# Strand pairing and helix packing in a minibinder for an acyl-CoA thioester hydrolase

The target is a bacterial acyl-CoA thioester hydrolase, an enzyme that cleaves acyl-CoA into a free acid and coenzyme A.

Target sequence, possibly one domain of the protein: MAIYRYDVTVPASAIDENGHLNNVEYVRWMQAASIAHAHHTPCTRQTNAVGATWVVRSHRIEYLRAAFEGEQLAILTWISEIKKVRSQRKYTFFRVADQAILAQCETDWVFVDAQTGKPLSIPQAVADSFELVSDAQAPKTLG

Starting minibinder, 65 residues: MVEVVVVYERDGEERRLRLRAERLVRDPNGGYRPAIFRIYYDNPVFDVYEEVLSEIMKKLEEKLR

Folding the sequences together gives this model.
Amino acid sequence: MAIYRYDVTVPASAIDENGHLNNVEYVRWMQAASIAHAHHTPCTRQTNAVGATWVVRSHRIEYLRAAFEGEQLAILTWISEIKKVRSQRKYTFFRVADQAILAQCETDWVFVDAQTGKPLSIPQAVADSFELVSDAQAPKTLG
Amino acid sequence: MVEVVVVYERDGEERRLRLRAERLVRDPNGGYRPAIFRIYYDNPVFDVYEEVLSEIMKKLEEKLR
């Protein structure tokens, strides 16, 4: 599946002193959604088969609207680009009730040898685990 | 733009991450908050250290107020 949906309900523990979802929790859920997506494809299995793993080089998070305790969020995530040793993943956080976009995010992942940490060329089998989604085709709604 | 560089040791090696707060917007509670965070791992990481990151992001936001 090219676009993966990860659902989360905002727990009380994620609320900051200002009464809204703590900005760091976006990073936590970006990682959870990425892992879930990879597990619904051959990616994780194919990566492990060659003794590799994925590590984070960077995140970019643009915060657009606050979220509050008890709100249901849907995180849509997809791979936008795959290069020799890196891939770029994008995310849009939606509030389910009104489909408001809460945040737009990116992660740059590096494919590395699991034991040495050195970058490796991404094998075709791993690259084929994902159907790429361009910025023009990125989802604007949940539906 | 405000940037914090965190230097730490892991497995006998010095490691760095950079937290960069870009594009500030007015906070309803006074001061400014970043509209964009960039988190850059100079040494790409297996372990993201979410608890440390949370504390640093909170302190960075407080300094912007």
């Amino acid at each position: 599946m090219a676009i993966y949906r990860y659902d989360v309900t905002v727990p009380a523990s994620a609320i900051d002193e200002n009464g809204h979802l703590n900005n760091v929790e976006y990073v936590r859920w970006m990682q959870a959604a990425s892992i879930a997506h990879a597990h619904h494809t051959p990616c994780t299995r194919q990566t492990n088969a060659v003794g590799a793993t994925w590590v984070v080089r960077s995140h970019r998070i643009e915060y657009l609207r606050a979220a509050f305790e008890g709100e249901q969020l849907a995180i849509l995530t997809w791979i936008s680009e795959i290069k020799k040793v890196r891939s770029q993943r994008k995310y849009t956080f939606f509030r389910v009730a009104d489909q408001a976009i809460l945040a737009q995010c990116e992660t740059d992942w590096v494919f590395v040898d699991a034991q040495t940490g050195k970058p490796l060329s991404i094998p075709q089998a791993v690259a084929d685990s994902f159907e790429l989604v361009s910025d023009a085709q990125a989802p604007k709604t949940l539906g | 733009m405000v940037e914090v560089v965190v230097v730490y040791e892991r497995d006998g090696e010095e490691r760095r991450l950079r937290l960069r707060a870009e594009r500030l917007v007015r906070d309803p509670n006074g001061g400014y908050r970043p509209a964009i965070f960039r988190i850059y791992y100079d040494n790409p990481v297996f372990d993201v250290y979410e608890e440390v990151l949370s504390e640093i992001m909170k302190k960075l936001e407080e300094k912007l107020r």

The site combines a strand edge, running from target V55 to Y63, with a helical surface bearing target N23, V24, V27 and Q31. The binder's third strand pairs with that edge through backbone hydrogen bonds, the following loop extends the contact, and the binder's helix lies against the helical surface.

All structures and effects on binding are a prediction model's estimates, presumably reasonable but not measured. Each trial mutates the template, meaning the best design so far, and is judged against it.

## Trial 1: S54L

Binder S54, in the helix, rests against target V24. S54L on the binder: predicted binding is sharply down from the template. The model cannot place the variant reliably. Leucine may crowd this contact as the helix currently sits.

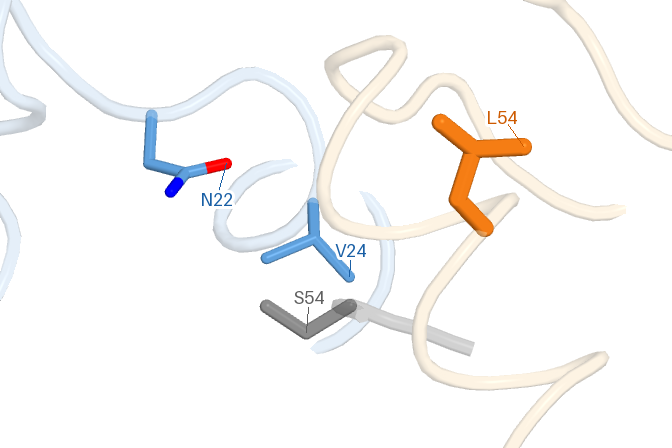
S54L near target N22 and V24, with the old side chain gray, the new one orange and target residues blue. Throughout, dashed lines are the polar contacts of just the one model drawn; a bond that most other predictions lack is treated as absent in the text.

## Trial 2: R33E/L53V

Binder R33, in the third strand, grazes target D16, N18, H20 and N23, while helix residue L53 meets target V24 and V27. With R33E/L53V, predicted binding weakens greatly. No dependable pose emerges. Negative charge near target D16 or a shortened hydrophobic contact could be responsible.

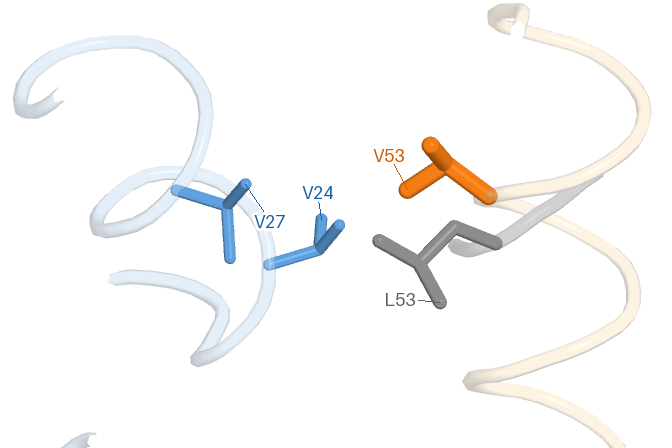
L53V, overlaid on the template's pose, with target V24 and V27.

## Trial 3: A35V/Y41F

In the binder's third strand, A35 and Y41 form backbone hydrogen bonds with target Y63 and R57 respectively, and Y41 also lies against target V56 and R57. By the model's reckoning, the A35V/Y41F variant is a weaker binder than the template. Its placement is uncertain, and the effects of added bulk and a lost hydroxyl cannot be separated.

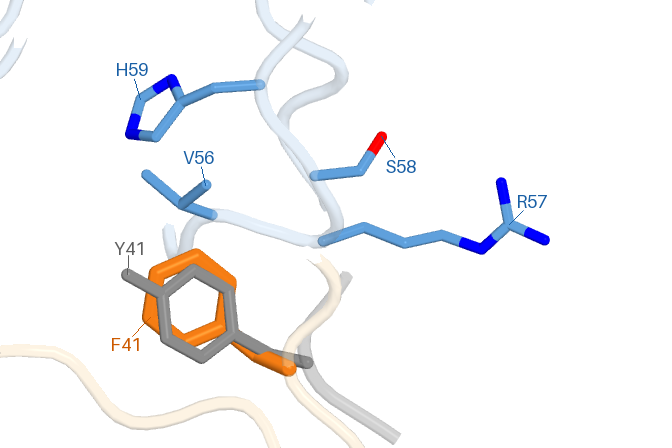
Y41F beside target V56, R57, S58 and H59.

## Trial 4: I36R

Binder I36 lies across target R60 and E62 from the paired strand. I36R sends predicted binding far below the template's. The model settles on no clear complex. Arginine might attract target E62, but probably adds repulsion where target R60 and binder R38 are already close.

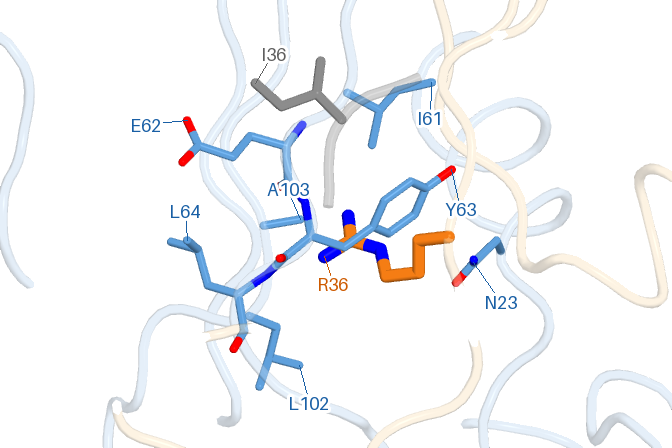
I36R, overlaid on the template's pose, near target I61, E62, Y63 and L64.

## Trial 5: V45T

Binder V45, in the loop, makes a backbone hydrogen bond with target V56. With V45T, predicted binding weakens. The pose becomes unreliable. Threonine is nearly valine's shape, so its polarity is a plausible cause.

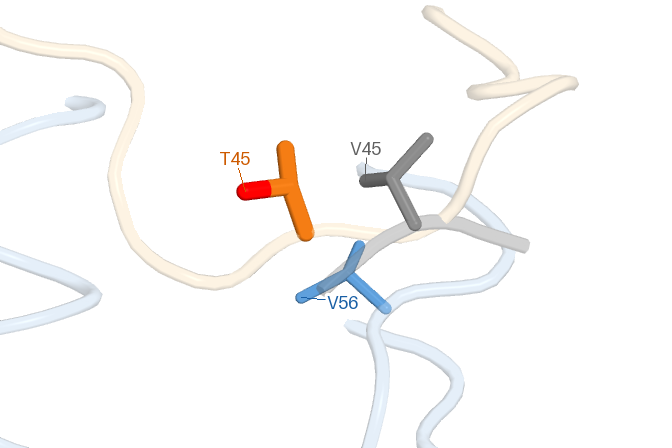
V45T beside target V56.

## Trial 6: F37S

Binder F37, in the third strand, pairs its backbone with target I61. By the model's reckoning, the F37S variant binds far more weakly than the template. No convincing complex forms. Serine offers the same backbone groups, but probably supplies too little nonpolar surface and support for the strand.

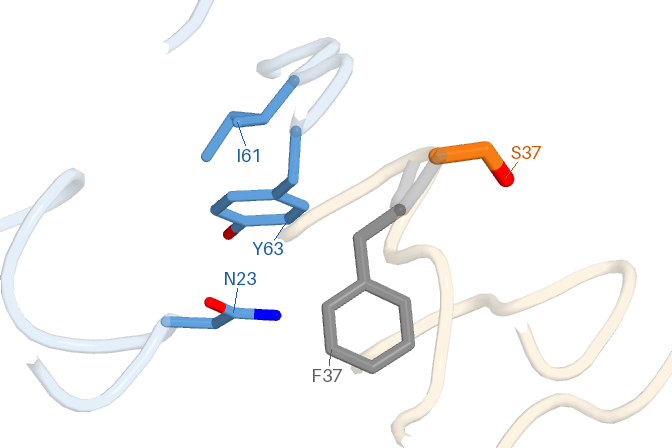
F37S with target N23, I61 and Y63.

## Trial 7: I39S

Further along the strand, binder I39 touches target H59 and pairs with its backbone. I39S on the binder: predicted binding is steeply down. The variant has no trustworthy pose. Losing a branched hydrophobic side chain may leave the strand pairing less stable and more exposed to water.

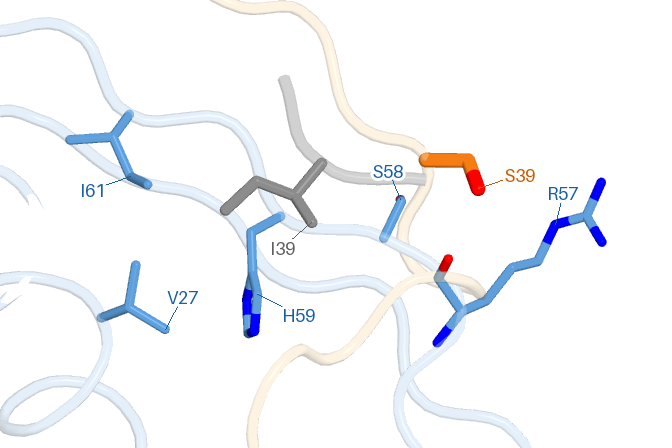
I39S, overlaid on the template's pose, near target V27, H59 and I61.

## Trial 8: F37V

Binder F37 engages the target mainly through its backbone bond to I61. With F37V, predicted binding improves, and the variant becomes the template. Valine keeps that bond and gains contact with target Y63, although binder S54 loses target V24 and binder M57 loses target N23. A compact, strand-favoring hydrophobe seems to fit better than either the ring or serine.

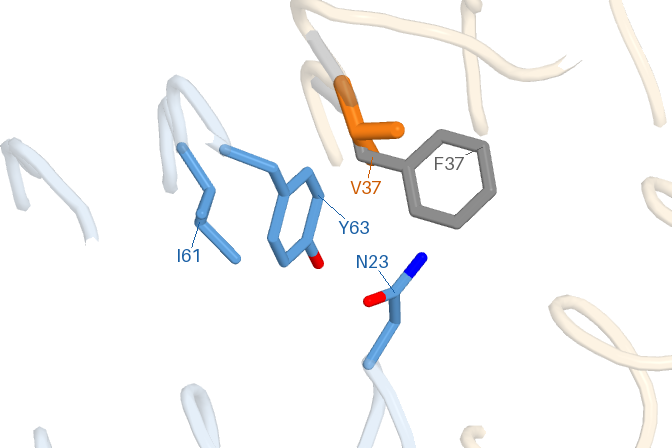
F37V with target N23, I61 and Y63.

## Trial 9: Y41E

Binder Y41 lies against target V56 and R57, bonding to the latter's backbone. By the model's reckoning, the Y41E variant is a weaker binder than the template. Glutamate keeps only the V56 contact and forms no salt bridge with R57, while binder M57 regains target N23. The tyrosine probably helps hold this end of the strand in place.

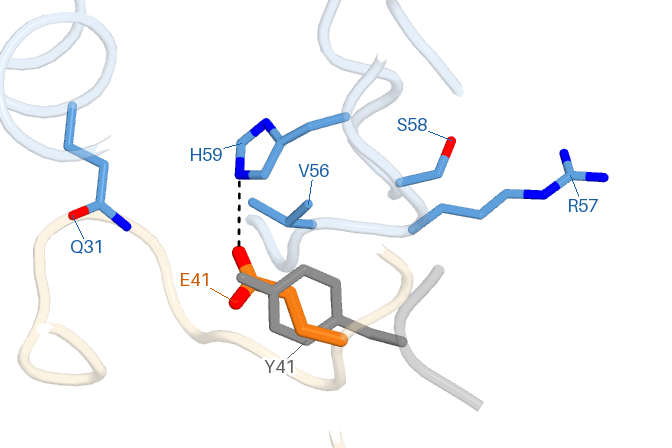
Y41E near target Q31, V56, R57 and H59.

## Trial 10: Y40S

Binder Y40, also in the strand, covers target S58. Y40S brings predicted binding down from the template. Serine only skims target R57 and S58, and binder Y41 loses its packing against R57, though binder M57 again reaches target N23. The ring may both cover the target and brace its neighbor.

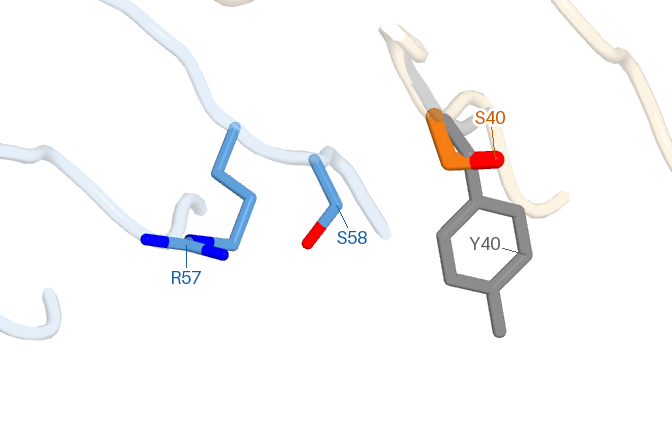
Y40S beside target R57 and S58.

## Trial 11: P44I

Binder P44, in the loop, sits against target R57. With P44I, predicted binding weakens severely. The model finds no secure placement. Proline restricts the backbone, so it may set a loop shape that isoleucine cannot maintain.

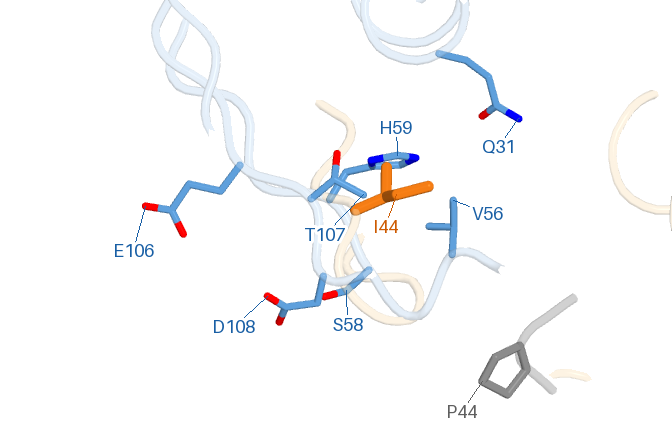
P44I, overlaid on the template's pose, near target Q31, V56, S58 and H59.

## Trial 12: V37R/I39E

Binder V37 and I39 pair with target I61 and H59, and lean on target Y63 and H59. By the model's reckoning, the V37R/I39E variant binds far more weakly than the template. Its pose is unresolved. Burying charges in place of hydrophobes is probably costly, though neither mutation can be blamed alone.

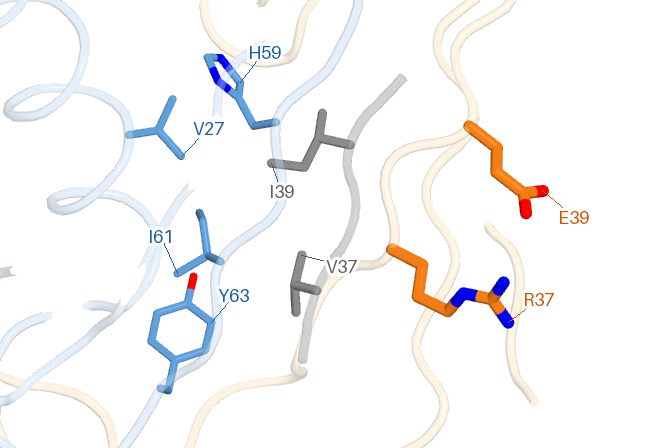
V37R/I39E, overlaid on the template's pose, with target V27, H59, I61 and Y63.

## Trial 13: M57F

Binder M57, in the helix, contacts target V24. M57F on the binder: predicted binding is up by a wide margin, and the mutation is carried forward. Phenylalanine spans target N23, V24 and V27, and binder S54 gains a hydrogen bond to target R28. A broad, rigid ring probably covers this patch more fully than flexible methionine.

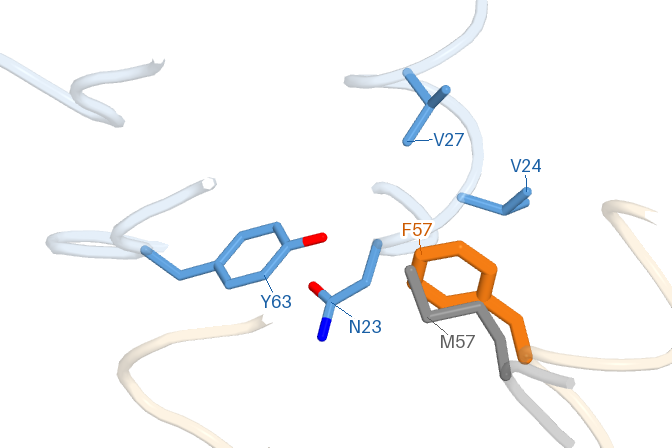
M57F with target N23, V24, V27 and Y63.

## Trial 14: F57I

Binder F57 now covers target N23, V24 and V27. With F57I, predicted binding weakens greatly. Isoleucine touches target V24 and R28 instead, and the salt bridge from binder R23 to target E62 disappears. Hydrophobicity alone appears insufficient here without the ring's reach and shape.

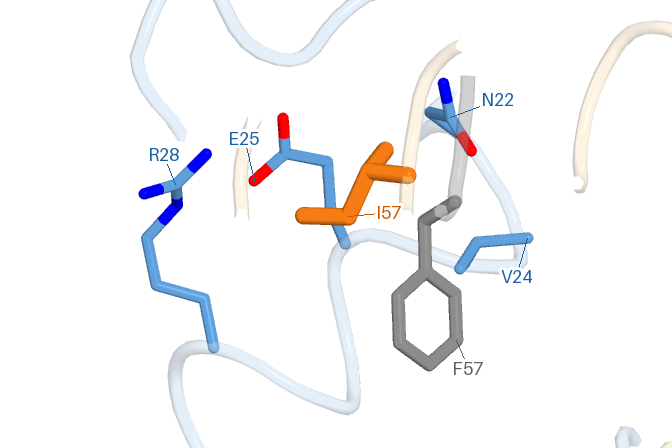
F57I, with the old binder laid onto the new pose, near target N22, V24, E25 and R28.

## Trial 15: I39T/S54V

Binder I39 rests on and pairs with target H59, while binder S54 hydrogen-bonds to target R28. By the model's reckoning, the I39T/S54V variant is a weaker binder than the template. Threonine keeps the H59 contacts and adds a hydrogen bond to its backbone, while valine loses R28 and only brushes target V24. The added bond may not repay the lost one or the cost of burying a hydroxyl.

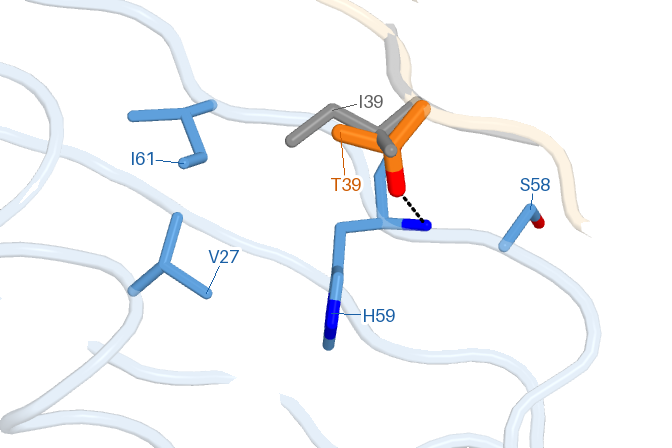
I39T with target V27, S58, H59 and I61.

## Trial 16: I39F/F57Y

Binder I39 meets target H59, and binder F57 meets target N23, V24 and V27. I39F/F57Y takes predicted binding below the template's. Both residues keep their contacts, F39 also reaches target V27 and I61, and Y57 hydrogen-bonds to target Y63. Elsewhere, binder V37 gains packing with target I61 and binder Y41 loses it with target R57. These mostly richer contacts do not explain the decline.

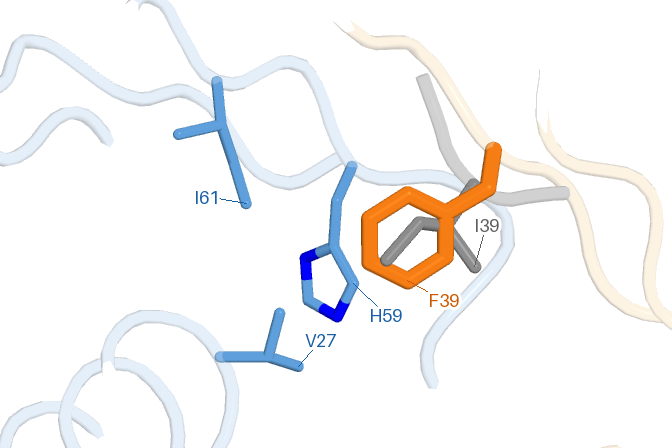
I39F with target V27, H59 and I61.

## Trial 17: P34L/P44L

Binder P34, in the third strand, lightly touches target N23 and Y63, while loop residue P44 rests on target V55 and R57. With P34L/P44L, predicted binding weakens sharply. No reliable complex results. Trial 11 suggests that losing P44 could suffice, but P34L may contribute.

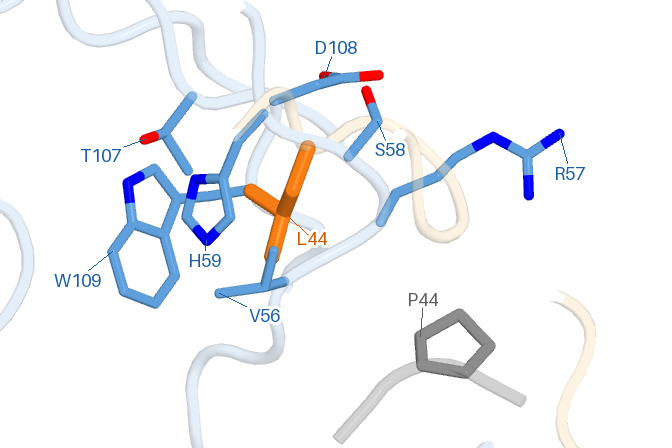
P44L, overlaid on the template's pose, near target V56, R57, S58 and W109.

## Trial 18: P34Y

Binder P34 makes only glancing contact with target N23 and Y63. By the model's reckoning, the P34Y variant binds more weakly than the template. Tyrosine lies against both and hydrogen-bonds to N23, so contacts do not account for the loss. Proline's backbone constraint may matter more.

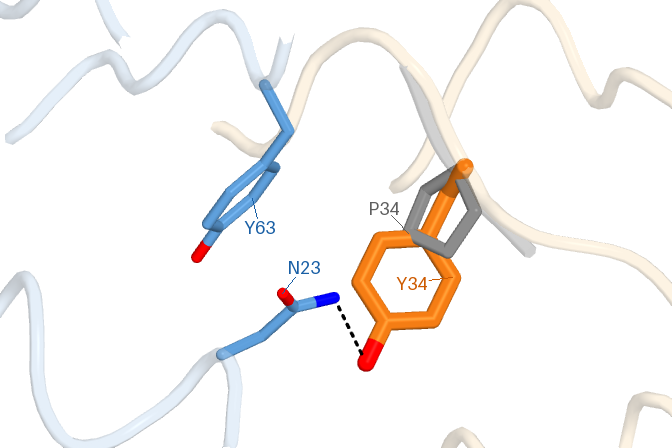
P34Y beside target N23 and Y63.

## Trial 19: D27R/S54L

Binder D27, in the second strand, grazes target N18, and binder S54 hydrogen-bonds to target R28. D27R/S54L on the binder: predicted binding is up, and both mutations are kept. Arginine still only grazes N18, while leucine gives up the hydrogen bond and scarcely reaches target V24, leaving the gain unexplained by contacts. Longer-range attraction to target D16 and E17 is possible, as is leucine's preference for helices. S54L alone fares badly in trial 1, so its effect probably depends on the surrounding sequence.

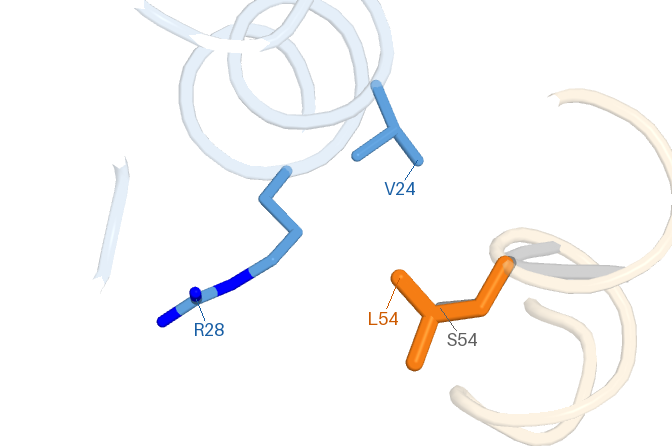
S54L with target V24 and R28.

## The resulting design and what the target favors

The best design carries D27R/F37V/S54L/M57F. It has a confidently modelled interface and is predicted to bind far better than the start.

Final sequence: MVEVVVVYERDGEERRLRLRAERLVRRPNGGYRPAIVRIYYDNPVFDVYEEVLLEIFKKLEEKLR

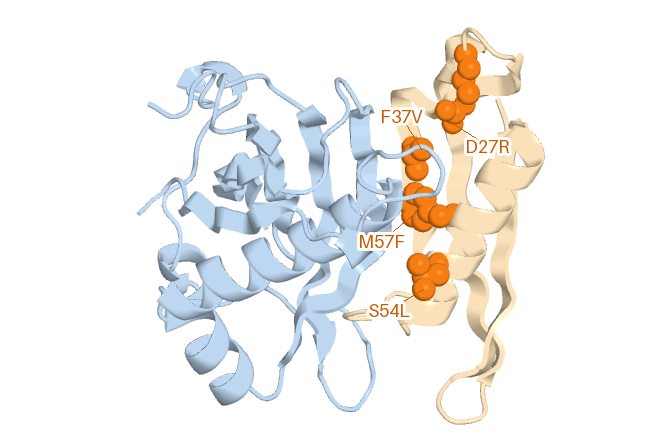
The whole final complex, with the target pale blue, the binder pale orange and side chains that differ from the start as orange spheres.

The predictions favor a binder whose positions 35, 37, 39, 41 and 45 pair by backbone with target Y63, I61, H59, R57 and V56. Along this stretch they prefer branched hydrophobes at binder I36, V37, I39 and V45, tyrosines at 40 and 41, and prolines at 34 and 44. On the binder's helix they favor phenylalanine at 57, spread over target N23, V24 and V27, with L53 retained beside target V27. Binder R27 and L54 are supported only as a pair. Salt bridges from binder R23 and R65 to target E62 and E17 appear in the final model but are not tested directly.

The predictions argue against polar or charged replacements for the branched hydrophobes, removal of either proline, and loss of the ring at binder position 57. Extra contacts are no guarantee of stronger predicted binding: this site appears to want a well-supported paired strand and an aromatic ring fitted to the neighboring target helix.